Interviewer: What is the target, and where does the binder sit?

Designer: It is prophage ps1 protein 11, a transcriptional regulator. A nanobody is modelled against a patch of helices and loops where hydrophobic side chains lie among lysines. Every structure and binding effect here is a computed prediction, with nothing measured.

Interviewer: The target sequence is: MKFTSRYTLKDLRELNHLTLKQVARKVKLNRERIAELEQDSSFITIDEMFRFSKFYGLSIKYIFIGEQVDFDRKLNEYLGGTP

The starting nanobody, numbered sequentially rather than by an antibody scheme, is: QVQLVESGGGLVQPGGSLRLSCAASGFSLGVREENWVRQPPGKGLEWVSGINTDSGDTTYADSVEGRFTIIRDNDKKMVYLQMTSLKTEDTAVYYCAREFYDDSGDYGEPILVEGQGTQVTVSS

Co-folded model of the target and the binder:
């Protein structure tokens, strides 16, 4: 399964036009934790991952785990690497 | 409360094979997705493989595709991860994880279950 089939937590929130506060209420995590995970989800717990999976309506396999900047870099390279 | 128990880990040389098992206690009604995830030492969680319980469709992370096979045995209520051609980078604690919903129709909170994990060490 290619990384291009996955979404970062930050991209999921922004695609749904939601604030950190709105997501925090729904997944029952504080905003600081969500902001941390959106920047780098490398240490997301399995429980947290399933909370986002339920909220966004996606299987956990579609959630990218790692740094947002790494995802953005890989995506730019995949799309041809040239601005 | 449902509990998952992983087993089958151990020490193996590169190129070797292992089969991990995941046993569920209690009732397994409403399971929609069964997954293997792993955590290498000092690193973050990595999704490895999943199987949809309705369609039987399997998916794999690119790093393991062609080497690992997820297998569900409905009769024994078991999920396996058959690992072959193991590499040192496969060293991790492996967890099975499943999401299921209570068949009473309560969608408020899914019941999330994860085990204690089983250690896989690939070392020359």
């Amino acid at each position: 399964m290619k990384f291009t089939s996955r979404y970062t937590l930050k991209d999921l929130r922004e695609l749904n036009h939601l604030t950190l506060k709105q997501v925090a209420r729904k997944v029952k995590l504080n905003r600081e934790r969500i902001a941390e995970l959106e920047q780098d989800s490398s240490f997301i717990t399995i429980d947290e991952m399933f909370r986002f999976s339920k909220f966004y309506g996606l299987s956990i396999k579609y959630i990218f785990i790692g740094e947002q900047v790494d995802f953005d870099r890989k995506l730019n390279e995949y799309l041809g690497g040239t601005p | 409360q449902v509990q998952l128990v992983e087993s089958g880990g151990g020490l193996v040389q590169p190129g070797g094979s292992l089969r991990l098992s995941c046993a569920a206690s209690g009732f397994s009604l409403g399971v929609r997705e069964e997954n293997w995830v792993r955590q290498p030492p000092g690193k973050g969680l990595e999704w490895v493989s999943g199987i949809n319980t309705d369609s039987g469709d399997t998916t794999y992370a690119d790093s393991v595709e062609g080497r690992f096979t997820i297998i569900r045995d409905n009769d024994k209520k078991m999920v396996y991860l058959q690992m072959t051609s193991l590499k040192t980078e496969d060293t991790a604690v492996y967890y099975c994880a499943r999401e299921f919903y209570d068949d009473s129709g309560d969608y408020g909170e899914p019941i999330l279950v994860e085990g204690q994990g089983t250690q896989v060490t690939v070392s020359s």

What do Phe100Pro and Gly108Leu do in its third binding loop, CDR3?

Designer: Predicted binding is improved, and both enter the running best. Neither new side chain holds a steady contact. Elsewhere, binder Asp102 settles against target Lys54, while binder Trp47 leaves target Arg6. Proline may reshape the loop, but neither edit can be credited alone.

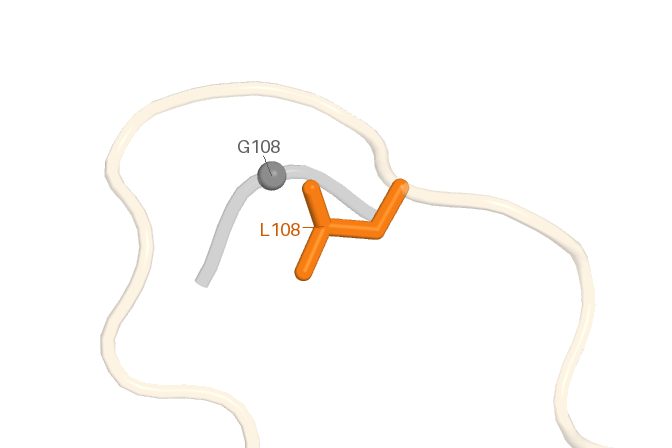
Gly108Leu, with the old residue gray and the new orange; target residues, blue in these close-ups, are too distant to appear here. These views use one predicted model apiece and draw its polar contacts as dashes; the text follows the consensus of the predictions, so the two can differ.

Interviewer: What about Asn35Tyr with Tyr107Phe?

Designer: That design is predicted to bind far worse. Binder Asn35 had rested against target Ile60, and binder Tyr107 against target Lys28 and Arg51. The variant cannot be placed reliably, so crowding by the larger residue at 35 is only a guess.

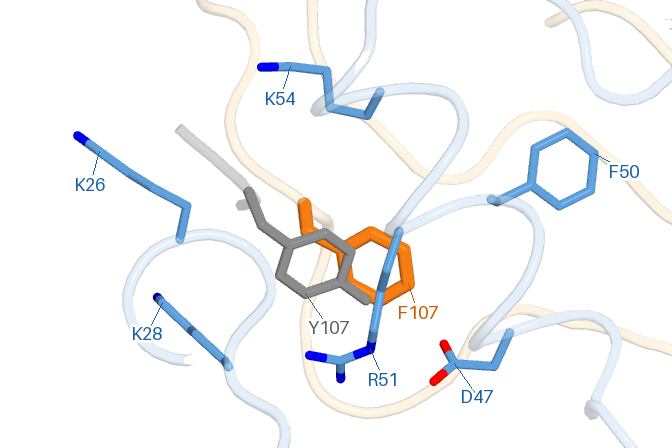
Tyr107Phe, with target Lys26, Lys28, Asp47, Phe50, Arg51 and Lys54.

Interviewer: And Glu33Asn in CDR1 with Asn52Arg in CDR2?

Designer: Predicted binding is greatly reduced. Binder Glu33 had a hydrogen bond to target Ser59 and a salt bridge to target Lys61, and asparagine keeps neither. Binder position 52 has no lasting contact either way. Both edits make the binder more positive, which may suit this lysine-rich surface poorly.

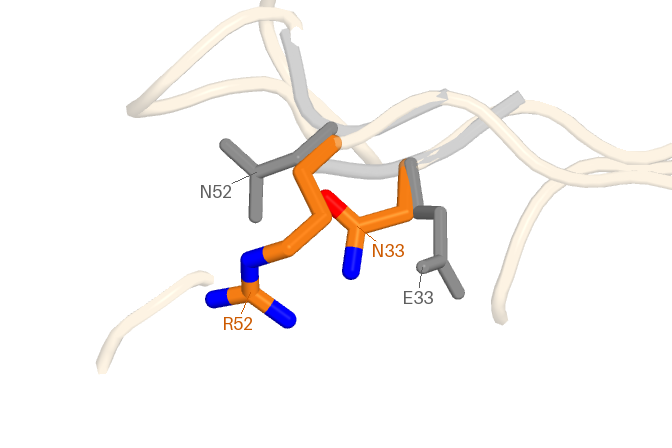
Glu33Asn and Asn52Arg, with no target residue near enough to draw.

Interviewer: How does Glu109Asp fare in CDR3?

Designer: Predicted binding is essentially unchanged, so the edit is not kept. Neither acid engages the target steadily. Binder Asp102 stops packing against target Lys54, at no apparent cost.

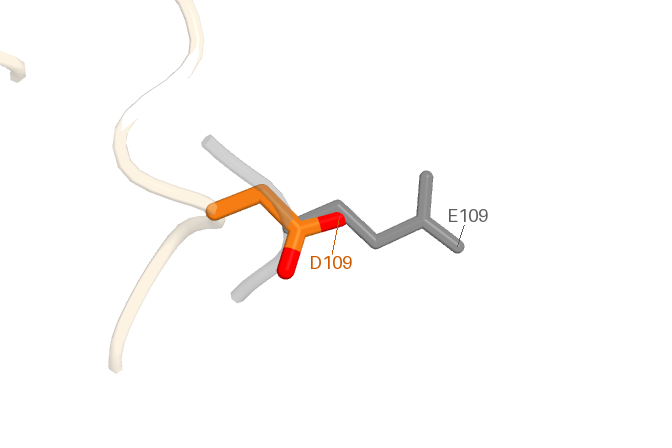
Glu109Asp, with no target residue in drawing range.

Interviewer: What happens with Glu33Asp and Tyr107Val?

Designer: The pair is predicted to be harmful. The shorter acid loses target Ser59 and Lys61, perhaps for lack of reach. Valine gives up the ring's packing against target Lys28 and Arg51, though its backbone hydrogen-bonds to target Lys54. Either loss could matter.

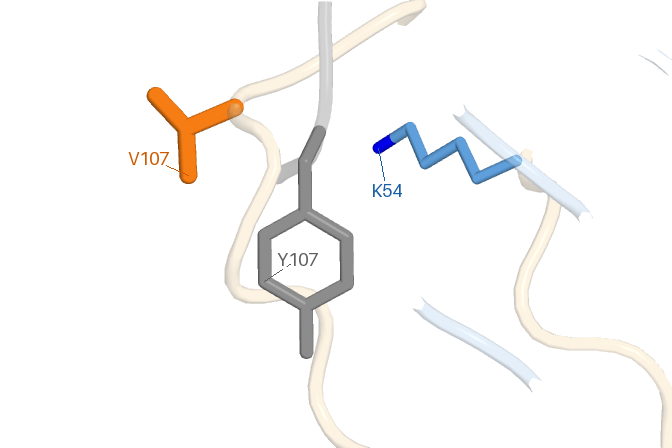
Tyr107Val beside target Lys54.

Interviewer: And Arg98Tyr with Asp106Leu, both in CDR3?

Designer: Predicted binding is sharply reduced. Binder Arg98 had only grazed target Phe50, while binder Asp106 formed a salt bridge with target Lys26. Leucine cannot replace that charge pair, but with no trustworthy pose for the variant, the cause stays open.

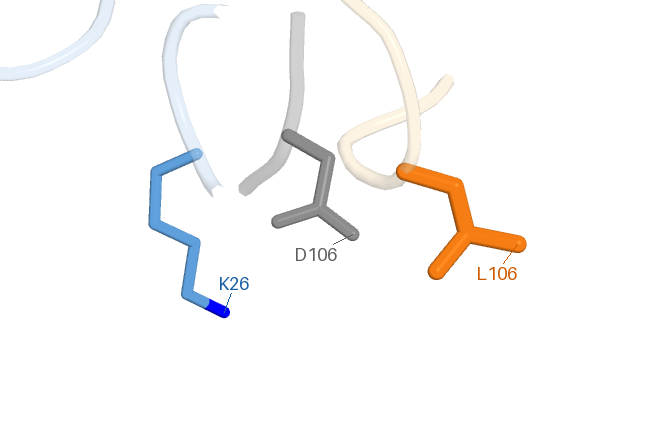
Asp106Leu beside target Lys26.

Interviewer: What does Glu99Trp do alone?

Designer: The variant is predicted to bind much worse. Binder Glu99 had packed against target Phe50, whereas tryptophan merely brushes target Phe50, Ser53, Lys54 and Leu58. A new salt bridge from binder Glu109 to target Lys54 does not compensate. The large ring probably fits badly, despite its hydrophobic neighbours.

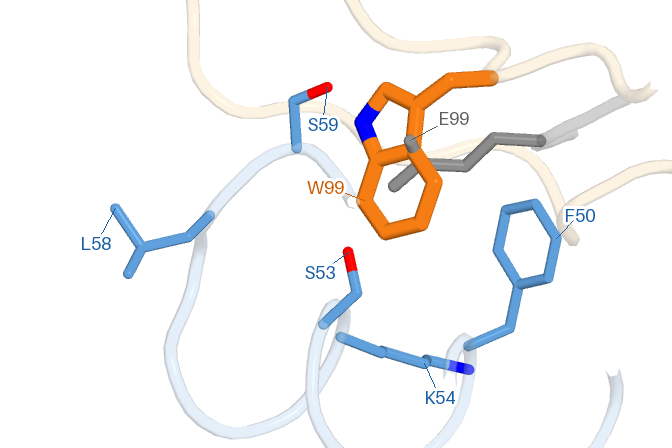
Glu99Trp among target Phe50, Ser53, Lys54, Leu58 and Ser59.

Interviewer: How about Glu33Tyr with Tyr107Lys?

Designer: They are predicted to be very harmful. The edits remove the acid paired with target Lys61 and put a positive charge where a ring lay against target Lys28 and Arg51. Repulsion is plausible, although the variant's placement is too uncertain to tell.

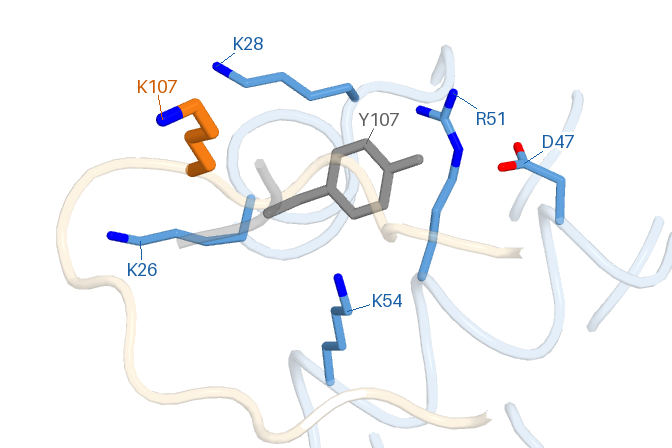
Tyr107Lys laid onto the earlier pose, with target Lys26, Lys28, Asp47, Arg51 and Lys54.

Interviewer: What comes of Asp102Ser in CDR3?

Designer: It is predicted to be harmless, but is not adopted. Aspartate had packed against target Lys54 and formed a salt bridge with it, and serine does neither. That charge pair seems to contribute little, as is common when water competes for the charges.

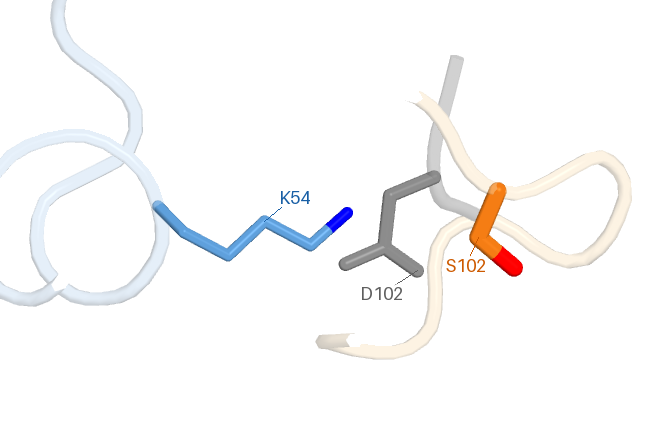
Asp102Ser beside target Lys54.

Interviewer: And Leu112Gly, near the end of that loop?

Designer: This design is predicted to bind better and becomes the running best. Leucine had no steady contact in the preceding best, and glycine lightly touches target Asp47 and Phe50. Binder Val37 and Asp102 lose their packing against target Ile46 and Lys54, respectively. These contacts hardly explain the gain, though less bulk or a freer backbone may let the loop settle.

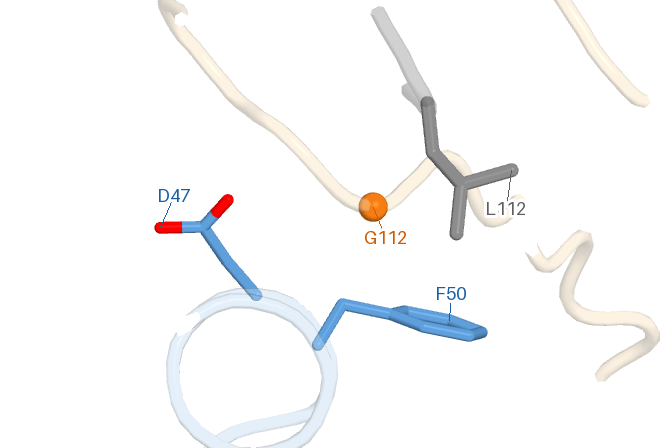
Leu112Gly, with target Asp47 and Phe50.

Interviewer: On that design, what do Ser28Asn and Ile111Asn do?

Designer: They leave predicted binding about the same, and neither is kept. Binder position 28, in CDR1, has no stable contact before or after. Binder Ile111 had lain against target Phe50 and Arg51, with a backbone hydrogen bond to target Asp47, while its replacement only skims target Lys54. The contacts do not explain why that loss is tolerated.

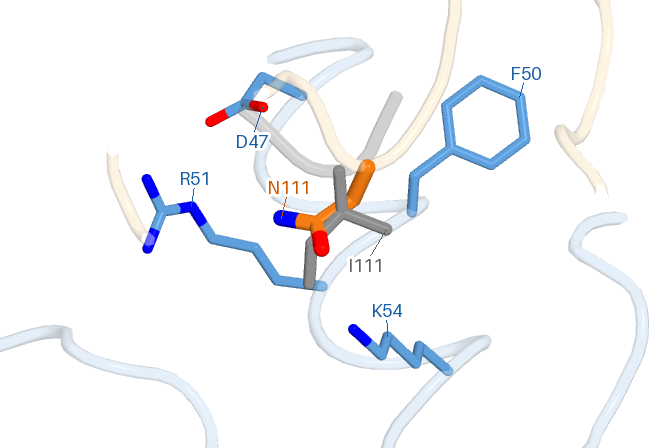
Ile111Asn, with target Asp47, Phe50, Arg51 and Lys54.

Interviewer: What about Gly30Ser with Pro110Ala?

Designer: Predicted binding is roughly unchanged, so the running best stands. Binder position 30 holds no contact in either form. Alanine at 110 trades proline's faint touch on target Asp47 for packing against target Lys54, with no evident benefit.

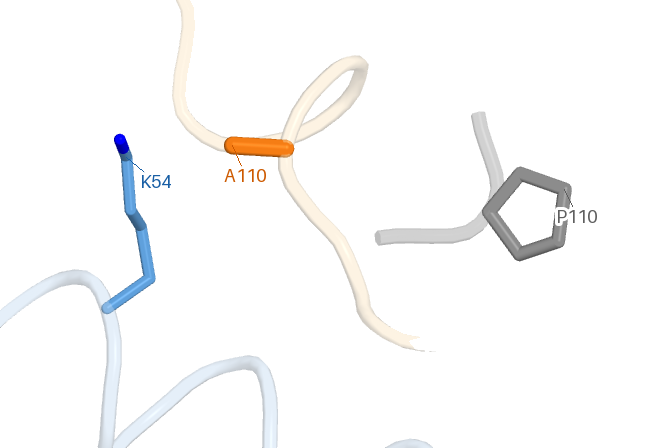
Pro110Ala beside target Lys54.

Interviewer: And Glu33Asp, this time with Gly105His?

Designer: The pair is predicted to be harmless, though it is not carried forward. Binder Asp33 keeps the hydrogen bond to target Ser59 but loses the salt bridge to target Lys61. Histidine drops glycine's marginal contact with target Lys54, and binder Leu108 now meets target Lys28. The shorter acid thus seems tolerable in this setting.

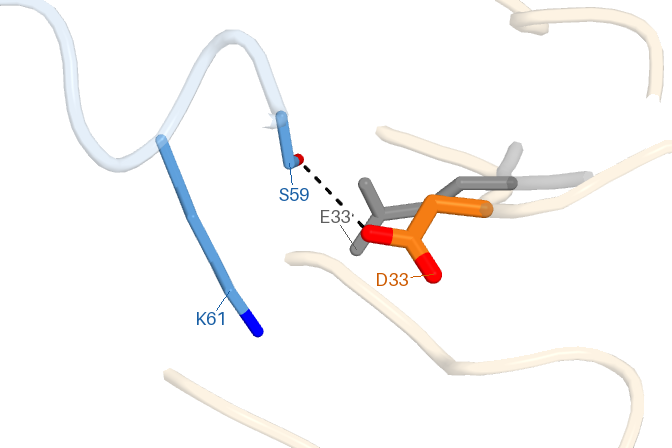
Glu33Asp, with target Ser59 and Lys61.

Interviewer: How does a round with Ser28Asn and Asp102Tyr turn out?

Designer: Predicted binding is improved, and both edits join the running best. Binder Asp102 had no steady contact by this stage. Tyrosine lies against target Lys54, Gly57 and Leu58 and hydrogen-bonds to the backbone of target Leu58 and Ser59, as suits a ring with a polar tip. Binder Glu99 also gains hydrogen bonds to target Ser59 and the Ile60 backbone. Binder position 28 still engages nothing, so tyrosine is the likelier cause, though this round does not isolate it.

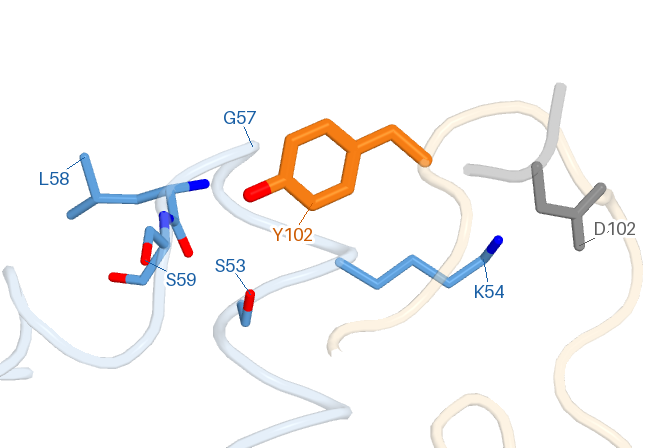
Asp102Tyr, with target Ser53, Lys54, Gly57, Leu58 and Ser59.

Interviewer: What follows from Glu33Val with Tyr102Asp?

Designer: The design is predicted to bind worse. Valine loses the salt bridge to target Lys61 and scarcely reaches target Ser59. Aspartate pairs with target Lys54 but gives up tyrosine's packing and its hydrogen bonds to the target backbone. Both changes may contribute.

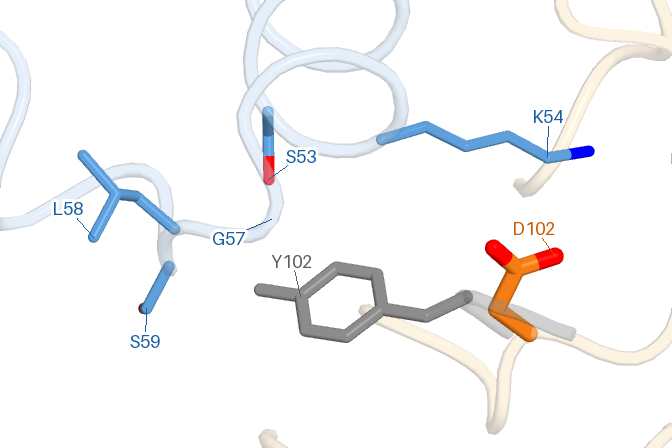
Tyr102Asp, with target Ser53, Lys54, Gly57, Leu58 and Ser59.

Interviewer: And the reversions Asn28Ser and Pro100Phe?

Designer: Predicted binding is much the same, and the running best stays. Binder Pro100 had rested against target Phe50 and Lys54, while phenylalanine finds no steady partner, and neither does either residue at 28. This suggests that neither binder Asn28 nor Pro100 is essential here.

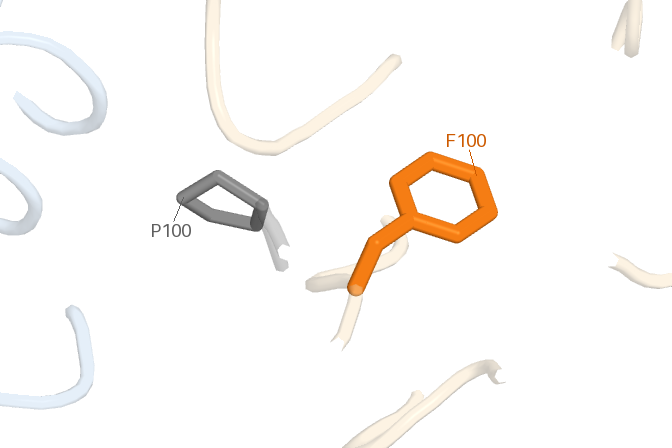
Pro100Phe, with no target residue close enough to show.

Interviewer: What does Glu99Tyr do?

Designer: Predicted binding is greatly reduced. Tyrosine packs against target Phe50 but forfeits glutamate's hydrogen bonds to target Ser59 and the Ile60 backbone. The salt bridge from binder Glu33 to target Lys61 goes too. As with tryptophan, a bulky ring here seems to disturb the surrounding fit.

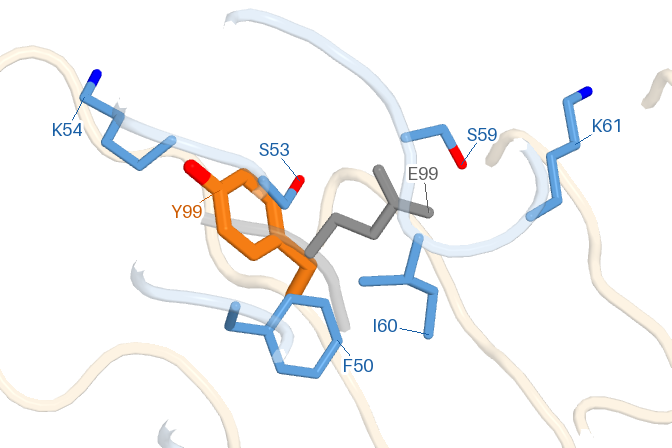
Glu99Tyr, with target Phe50, Ser53, Lys54, Ser59, Ile60 and Lys61.

Interviewer: Which design is best overall?

Designer: The one carrying Ser28Asn, Phe100Pro, Asp102Tyr, Gly108Leu and Leu112Gly. It is predicted to bind far better than the start, with moderate confidence in the modelled interface.

Its sequence is: QVQLVESGGGLVQPGGSLRLSCAASGFNLGVREENWVRQPPGKGLEWVSGINTDSGDTTYADSVEGRFTIIRDNDKKMVYLQMTSLKTEDTAVYYCAREPYYDSGDYLEPIGVEGQGTQVTVSS

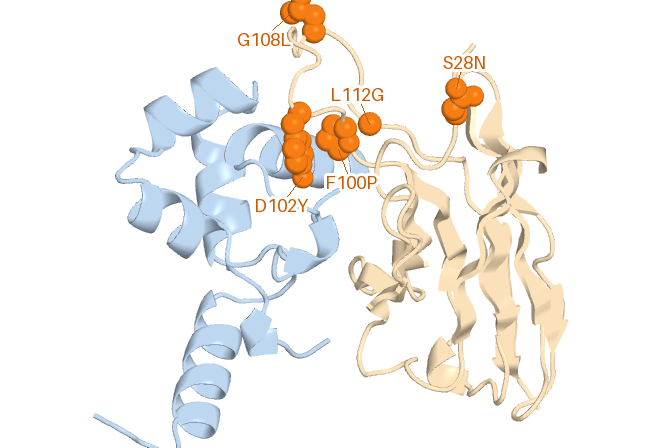
The whole final complex, with the target pale blue, the binder pale orange and side chains that differ from the start as orange spheres.

Interviewer: So what does this target want from a binder?

Designer: The predictions favor covering its hydrophobic patch while hydrogen-bonding to the loop beside it. Binder Leu45, Tyr95 and Glu114 cover target Ile46, binder Ala97 and Ile111 meet target Phe50, and binder Asn35 and Trp47 meet target Ile60. Most of these are never varied, so their importance is inferred from the structure.

The edits point to an acid at binder position 33, facing target Ser59 and Lys61, and to glutamate at 99. They also favor glycine at 112 and probably tyrosine at 102, where it reaches the backbone of target Leu58 and Ser59.

The clearest thing to avoid is a large aromatic residue at binder position 99. The predictions also favor keeping binder Asn35, Arg98, Asp106 and Tyr107, and avoiding extra positive charge near the target's lysines, though that evidence comes only from paired edits.